Engineer: The target is a four helix bundle protein from Bacteroidota, possibly one domain of a larger chain. Its sequence is: MEFESKYHFSFENLIVYQKAITFGEDINKLVETFPKKEMFRLTSQFSRAADSIAANISEGSASTDANFNRYLKMAWDSSHECVTWNTKAFLRAYISKEEFESNRAMLTEIGKMISSLRRKLNVKK

The starting design, our initial reference, is a 63-residue minibinder: FDPAAVQRVLDMLDDLEEYMEELQAENAGLSEGEFVEADERQEPEIMRLFGEANRLLERLLAQ

Predicted complex (target, then binder):
């Protein structure tokens, strides 16, 4: 991915943020293949939840440690929501088993990274 | 997968999807602080429902 800007926010250095952005983009592209009947249903819910992971990480990173921990909880919840919508997409046969497993792997990694960061924030102070 | 079991799970997920849409509509236009407070109020029930859904999905997928 070639992205370069002379303006840079501190949260962009977080590995979990980078993964969350990639996942959100992957899901936004993936849901484009879903039936039109899903446009304001599963397509909307999955893409919203996927984008919320990165959005909450970035919003919280500009806050106090206590507020960051709260935003990370929201990001964690969003990632688990994605697990559910990913499974629904698979049960509906909108995505392949390979796509389903790939998304689950990424969500697992993101969830572990969020949990690790939250534990570090709780130990601080 | 048992088709009837899959359909029961899908029906539940459809209901959950609708519930999430209703919450999002209720939260529309909230300031950042108001949204965080609303999320904290809503989160226990949301996570309970997603937890229940995930347990059912895990049982289905283990078949």
């Amino acid at each position: 991915m070639e992205f370069e800007s002379k303006y840079h926010f501190s949260f962009e250095n977080l590995i979990v943020y980078q993964k969350a952005i990639t996942f959100g983009e992957d899901i936004n592209k993936l849901v484009e293949t879903f039936p039109k009947k899903e446009m304001f249903r599963l397509t909307s819910q999955f893409s919203r939840a996927a984008d919320s992971i990165a959005a909450n990480i970035s919003e919280g990173s500009a806050s106090t440690d206590a507020n960051f921990n709260r935003y990370l909880k929201m990001a964690w919840d969003s990632s688990h929501e994605c697990v559910t919508w990913n499974t629904k997409a698979f049960l509906r046969a909108y995505i392949s088993k390979e796509e389903f497993e790939s998304n689950r792997a990424m969500l697992t990694e993101i969830g572990k990274m969020i949990s690790s960061l939250r534990r570090k924030l709780n130990v601080k102070k | 997968f048992d088709p009837a079991a899959v359909q029961r799970v899908l029906d539940m997920l459809d209901d959950l999807e609708e519930y999430m849409e209703e919450l999002q509509a209720e939260n529309a236009g909230l300031s950042e602080g108001e949204f965080v407070e609303a999320d904290e109020r809503q989160e226990p029930e949301i996570m309970r429902l997603f937890g229940e859904a995930n347990r059912l999905l895990e049982r289905l997928l283990a078949q």

Where does it sit?

Analyst: Its two helices lie across a mostly helical face of the target that mixes charged and hydrophobic side chains. All structures and binding changes here are computational predictions, not observations.

Engineer: What happens with p.Met20Lys and p.Phe35Met in the binder?

Analyst: The predicted effect is negative. In the reference, Met20 on helix 1 grazes the target's Gln45, Arg48, Glu81 and Trp85, while Phe35 on helix 2 rests against target Met74. The mutant cannot be placed reliably, so its contacts offer no explanation.

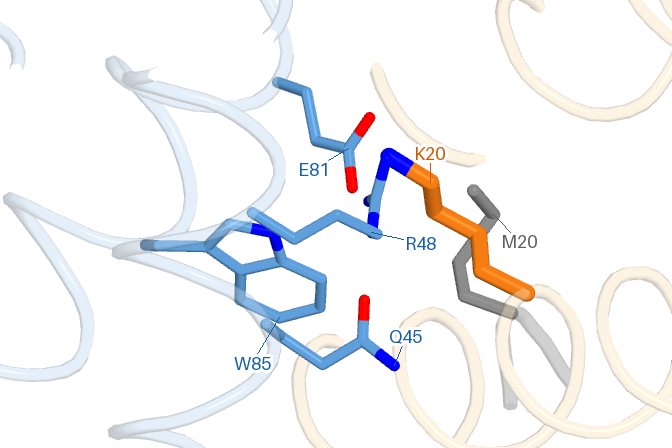
p.Met20Lys overlaid on the earlier pose, with the old side chain gray, the new one orange, and target Gln45, Arg48, Glu81 and Trp85 blue. In every panel, a dashed line is a polar contact in that particular model; the description keeps to bonds found in a majority of the models.

Engineer: And p.Leu60Ala, on helix 2?

Analyst: It underperforms in silico. Leu60 lies against target Leu91, whereas alanine finds no lasting partner. Binder Leu13 and Leu57 pick up contacts with target Thr84 and Leu91, respectively, but these apparently cannot replace the lost hydrophobic packing.

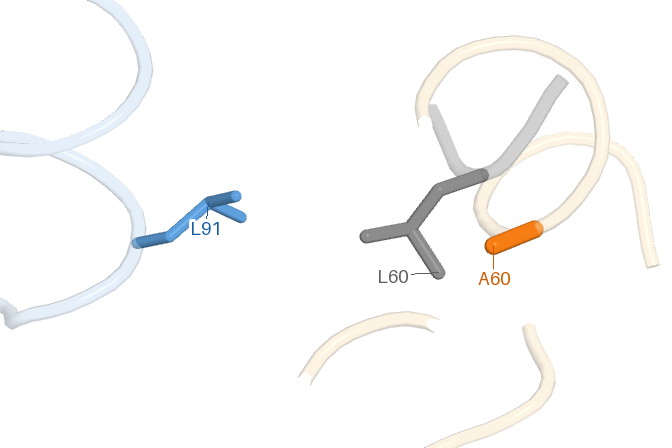
p.Leu60Ala beside target Leu91.

Engineer: How about p.Val9Pro with p.Glu40Asp?

Analyst: This pair has a negative predicted effect. Binder Val9 lightly touches target Leu91, and binder Glu40 forms a salt bridge with target Arg70. Proline could disrupt helix 1 and the shorter aspartate could strain the bridge, but the mutant has no dependable pose, and neither substitution is isolated.

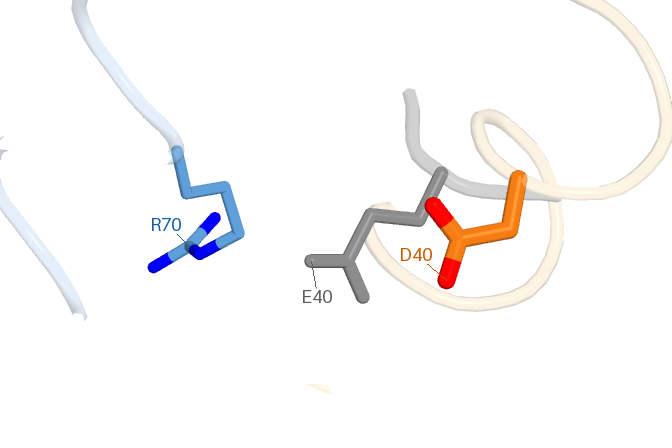
p.Glu40Asp beside target Arg70.

Engineer: What do p.Met20Leu and p.Val36Arg do?

Analyst: The predicted effect is roughly neutral, so the reference stays. Binder Leu20 settles against target Trp85, but Arg36 gives up valine's packing with target Tyr71 and finds no stable replacement. Packing with target Gln45, Glu59 and Met74 also drops away elsewhere. Gains and losses may cancel.

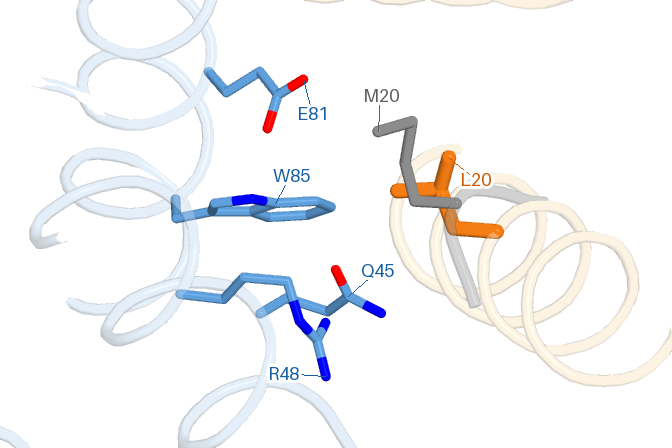
p.Met20Leu among target Gln45, Arg48, Glu81 and Trp85.

Engineer: What about p.Glu43Arg, midway along helix 2?

Analyst: It outperforms in silico and becomes the reference. Glu43 bridges to target Lys73 but sits near target Asp77, another negative charge. Arginine reverses that arrangement, pairing with Asp77 while lying near the positive Lys73. Complementing Asp77 seems to matter more, even with some packing lost elsewhere.

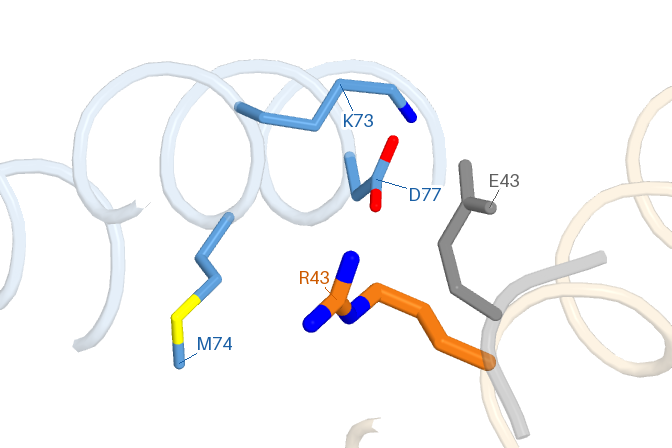
p.Glu43Arg with target Lys73, Met74 and Asp77.

Engineer: And p.Asp39Tyr, one helical turn away?

Analyst: The predicted effect is large and positive, making this mutant the reference. Asp39 only skims target Met74. Tyrosine lies against both Met74 and Asp77 of the target and hydrogen-bonds to the latter, so its ring and hydroxyl plausibly suit a hydrophobic patch beside an acid. Elsewhere, binder Asp14, Glu32 and Phe35 gain contacts with target Arg41, Tyr71 and Met74, respectively.

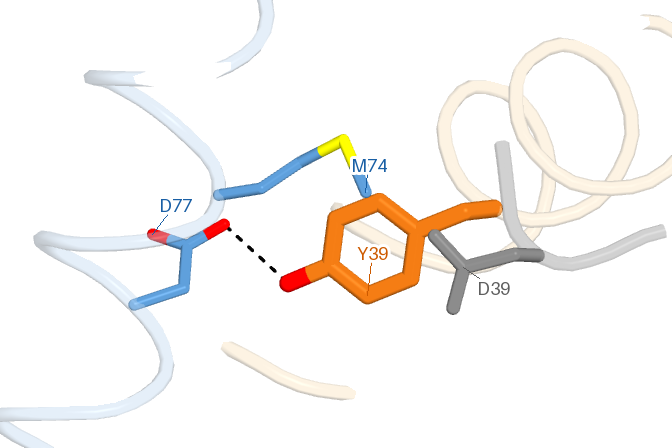
p.Asp39Tyr with target Met74 and Asp77.

Engineer: How does p.Leu13Ala with p.Ile46Arg fare?

Analyst: The mutant outperforms in silico, and both substitutions carry forward. On helix 1, Ala13 meets target Lys88 as leucine does. On helix 2, Ile46 has no consistent partner, whereas arginine forms salt bridges with target Asp77 and Glu81.

Binder Phe1 also gains packing with target Phe90, and binder Val6 and Val9 with target Leu91, though Asp14 loses its bridge to target Arg41 and Tyr39 its packing with Asp77. The new bridges are a plausible cause, but credit belongs to the pair of substitutions.

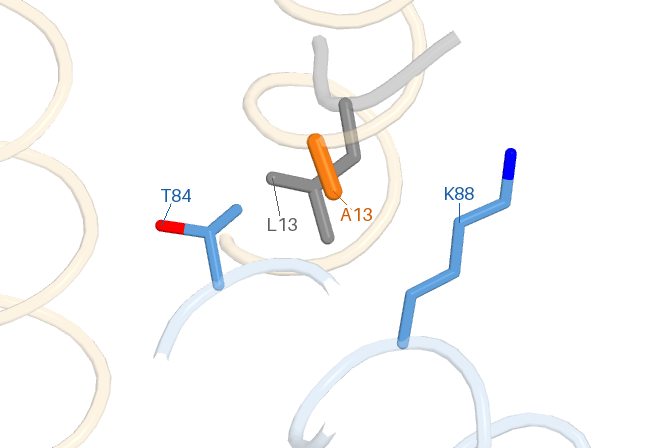
p.Leu13Ala near target Thr84 and Lys88.

Engineer: What does p.Arg43Lys do?

Analyst: It underperforms by a wide margin in silico. Lysine keeps the bridge to target Asp77 but loses arginine's packing with target Lys73. Neighboring bridges also vanish, from binder Glu40 to target Lys73 and from binder Arg46 to target Glu81. Positive charge alone seems insufficient: arginine's longer reach and broad, flat tip may organize this network.

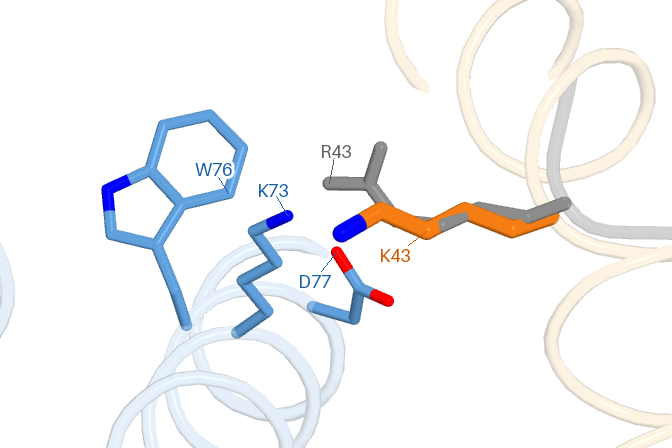
p.Arg43Lys with target Lys73, Trp76 and Asp77.

Engineer: And p.Glu32Arg, near the start of helix 2?

Analyst: The prediction is essentially unchanged, and the reference keeps glutamate. Glu32 brushes target Tyr71, while arginine forms a salt bridge with target Glu59. An exposed bridge may gain little over the same charges in water.

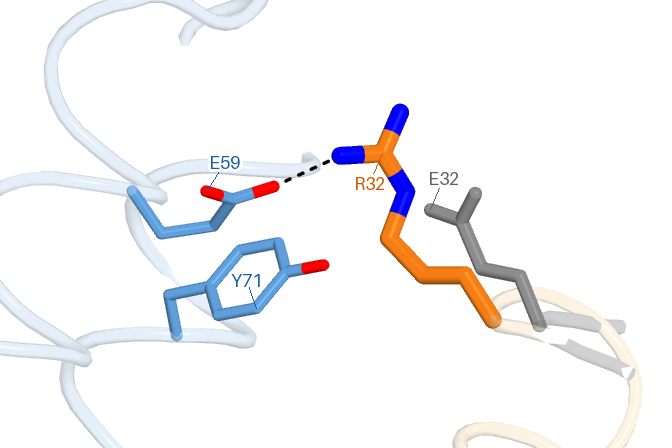
p.Glu32Arg near target Glu59 and Tyr71.

Engineer: What comes of p.Phe1Leu with p.Asp15Glu?

Analyst: They are about neutral in silico and are not retained. At the binder's N-terminus, phenylalanine's packing with target Phe90 gives way to a glancing leucine contact with target Leu91. Neither acid at binder position 15 steadily engages the target.

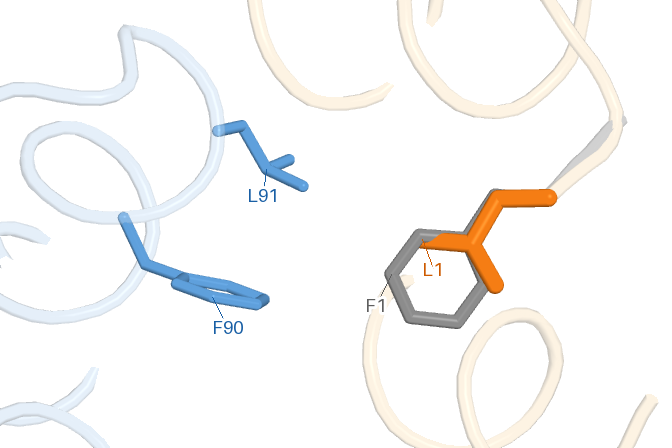
p.Phe1Leu near target Phe90 and Leu91.

Engineer: What if p.Phe1Leu, p.Glu32Arg and p.Leu57Gly come together?

Analyst: The predicted effect is positive, and all three enter the reference. Leu1 again trades target Phe90 for a light touch on Leu91. Arg32 bridges to target Glu59 and now hydrogen-bonds to target Tyr71. Gly57 loses leucine's packing with target Thr87 and Phe100, yet binder Asn54 gains a hydrogen bond to the backbone of target Thr84, and binder Leu61 reaches target Phe90.

Removing bulk might let helix 2 settle closer. Still, the glycine never appears alone, so the gain may depend on the combination.

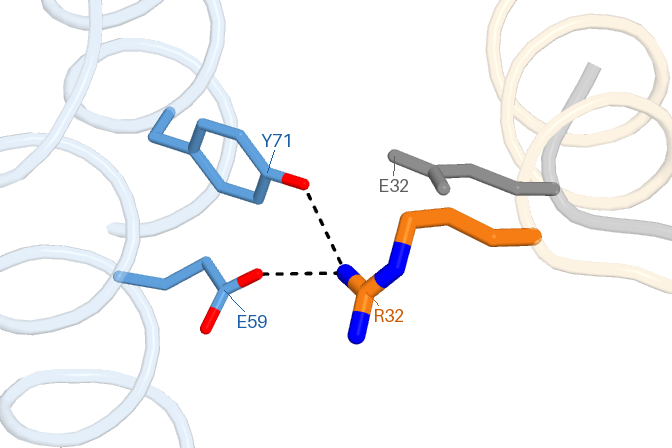
p.Glu32Arg with target Glu59 and Tyr71.

Engineer: How about p.Met20Ile, p.Arg32Gln and p.Arg43Lys?

Analyst: That mutant underperforms in silico. Ile20, like methionine, makes only faint contacts. Gln32 loses the bridge to target Glu59 and the hydrogen bond to target Tyr71. Lys43 still pairs with target Asp77, but packing with target Lys73 and binder Glu40's bridge to it both go, as does some helix 1 packing. This echoes the earlier lysine mutant without isolating a cause.

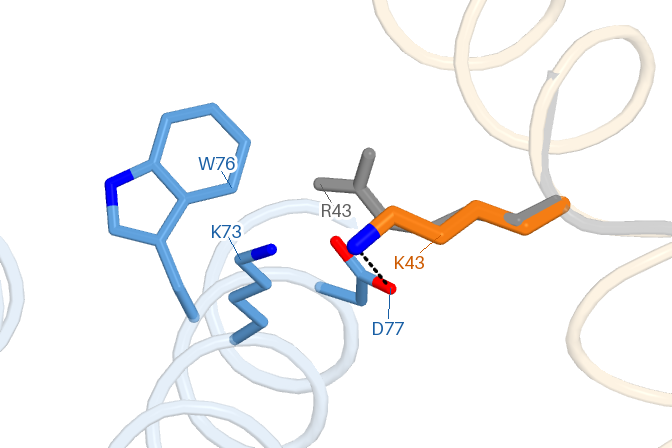
p.Arg43Lys beside target Lys73, Trp76 and Asp77.

Engineer: And p.Glu17Lys, on helix 1?

Analyst: Its predicted effect is negative. Although near target Glu38, binder Glu17 bridges to target Arg41 and Lys88 and rests against target Trp85. Lysine keeps only packing with Arg41, placing like charges together, and binder Leu16 and Gln24 lose packing too. This basic patch appears to prefer an acid.

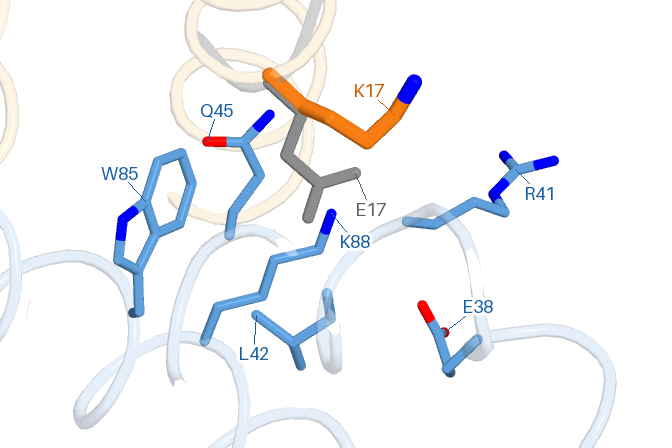
p.Glu17Lys among target Glu38, Arg41, Leu42, Gln45, Trp85 and Lys88.

Engineer: What about p.Glu17Lys combined with p.Phe35Ala and p.Glu40Lys?

Analyst: Here the predicted effect is strongly negative. The substitutions remove the acids that bridge to target Arg41, Lys88 and Lys73, plus a ring that grazes target Met74. Repulsion along both binder helices is plausible, but with no trustworthy pose, the new contacts are unknown.

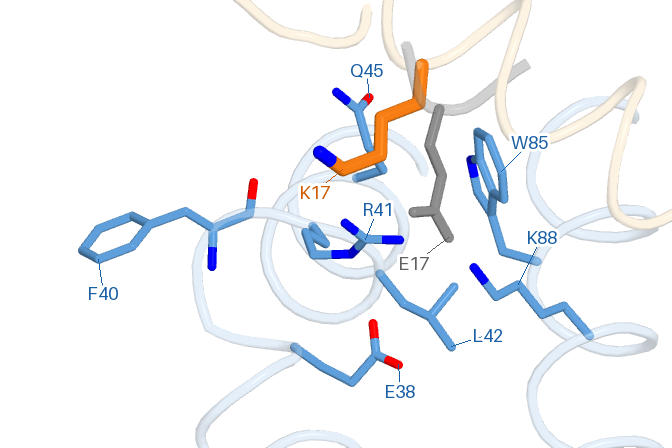
p.Glu17Lys overlaid on the earlier pose, with target Glu38, Phe40, Arg41, Leu42, Gln45, Trp85 and Lys88.

Engineer: How does p.Met20Ser compare?

Analyst: It comes out about level in silico, leaving the reference in place. Serine retains methionine's faint contacts with target Gln45 and Trp85 and drops the one with Glu81. Methionine's bulk seems to contribute little.

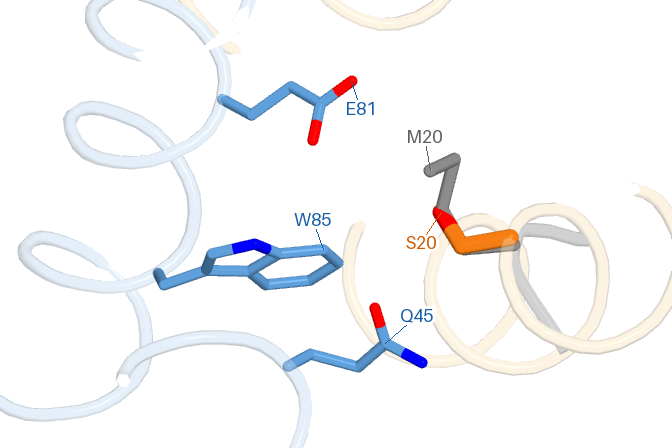
p.Met20Ser near target Gln45, Glu81 and Trp85.

Engineer: And p.Phe35Trp?

Analyst: There is no appreciable predicted change, so Phe35 stays. The larger ring turns a marginal contact with target Met74 into fuller packing, but extra contact here apparently adds little.

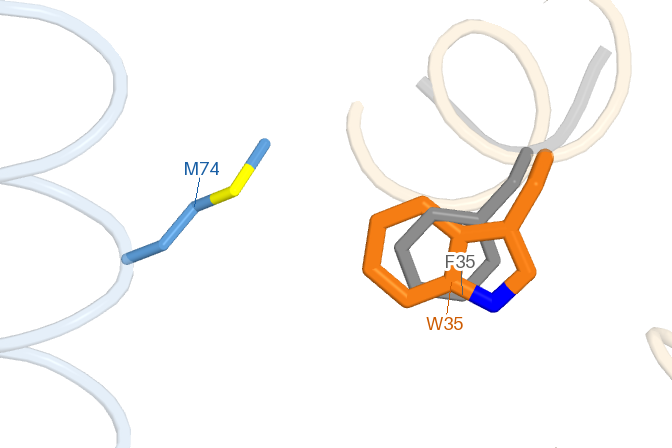
p.Phe35Trp beside target Met74.

Engineer: What happens with p.Arg43Trp and p.Asn54Ala?

Analyst: The pair underperforms in silico. Trp43 lies against target Lys73 but cannot form a salt bridge with target Asp77. Ala54 merely brushes target Thr84, giving up asparagine's hydrogen bonds to target His80 and Thr84 and its packing with Val83. Binder Met47 also shifts from target Asp77 to Trp76, and binder Glu40 loses its bridge. Lost polar contacts at either position could be responsible.

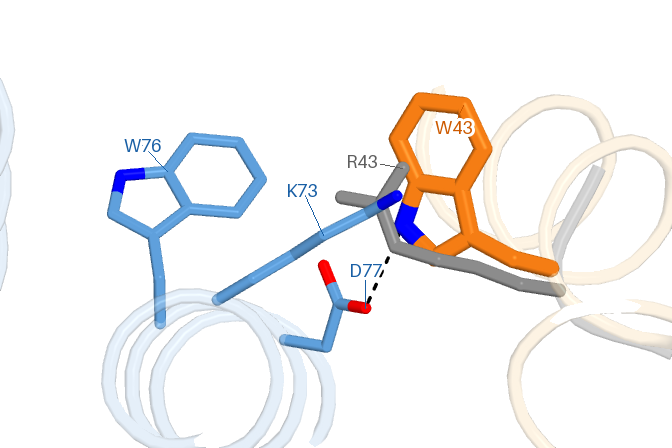
p.Arg43Trp with target Lys73, Trp76 and Asp77.

Engineer: How about p.Glu21Thr, on helix 1?

Analyst: The predicted effect is near neutral, and it is not kept. Glutamate skims target Phe40, Arg41 and Gln45, while threonine hydrogen-bonds to Gln45. That bond may simply replace one with water.

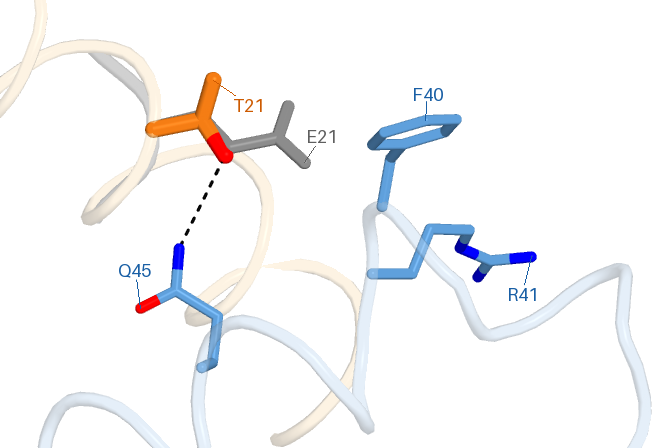
p.Glu21Thr near target Phe40, Arg41 and Gln45.

Engineer: And p.Glu40Arg?

Analyst: It roughly matches the reference in silico and is not adopted. Arginine loses glutamate's bridge to target Lys73 without finding a steady partner, and binder Arg46 loses its bridge to target Asp77. The contacts do not explain why this is tolerated.

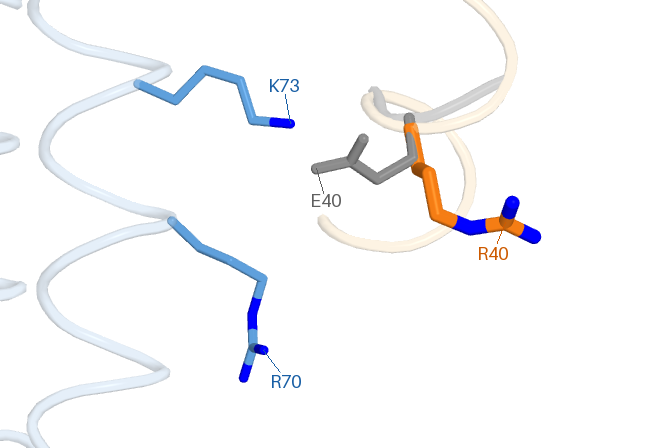
p.Glu40Arg near target Arg70 and Lys73.

Engineer: Which design is best overall?

Analyst: The one carrying p.Phe1Leu, p.Leu13Ala, p.Glu32Arg, p.Asp39Tyr, p.Glu43Arg, p.Ile46Arg and p.Leu57Gly. It far outperforms the starting design in silico, and its interface is predicted with confidence. Its sequence is: LDPAAVQRVLDMADDLEEYMEELQAENAGLSRGEFVEAYERQRPERMRLFGEANRLGERLLAQ

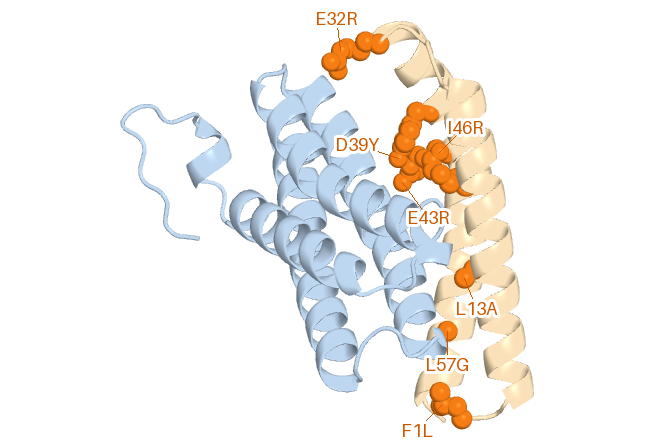
The final complex, with the target pale blue, the binder pale orange, and side chains that differ from the start as orange spheres.

Engineer: So what does this target want from a binder?

Analyst: On helix 2, the predictions favor partners for target Asp77: arginine at binder position 43, and tyrosine at 39, which also covers target Met74. Each is supported by a single substitution. Arg46 facing target Asp77 and Glu81, and Asn54 hydrogen-bonding to target Thr84, fit too, although their evidence comes from combined mutants.

On helix 1, they favor an acid at 17, facing target Arg41 and Lys88, with binder Asp14 bridging to target Lys88 and Arg92 nearby. Hydrophobic side chains, notably binder Leu60, cover target Leu91, while binder Leu61 meets target Phe90 and Phe100. Small residues at 13 and 57 and arginine at 32 belong to favorable combinations, and positions 20, 21, 35 and 40 tolerate some variation.

The predictions disfavor lysine at 17, lysine in place of Arg43, and trimming Leu60 to alanine. Proline within helix 1 is also suspect, though its effect is not isolated.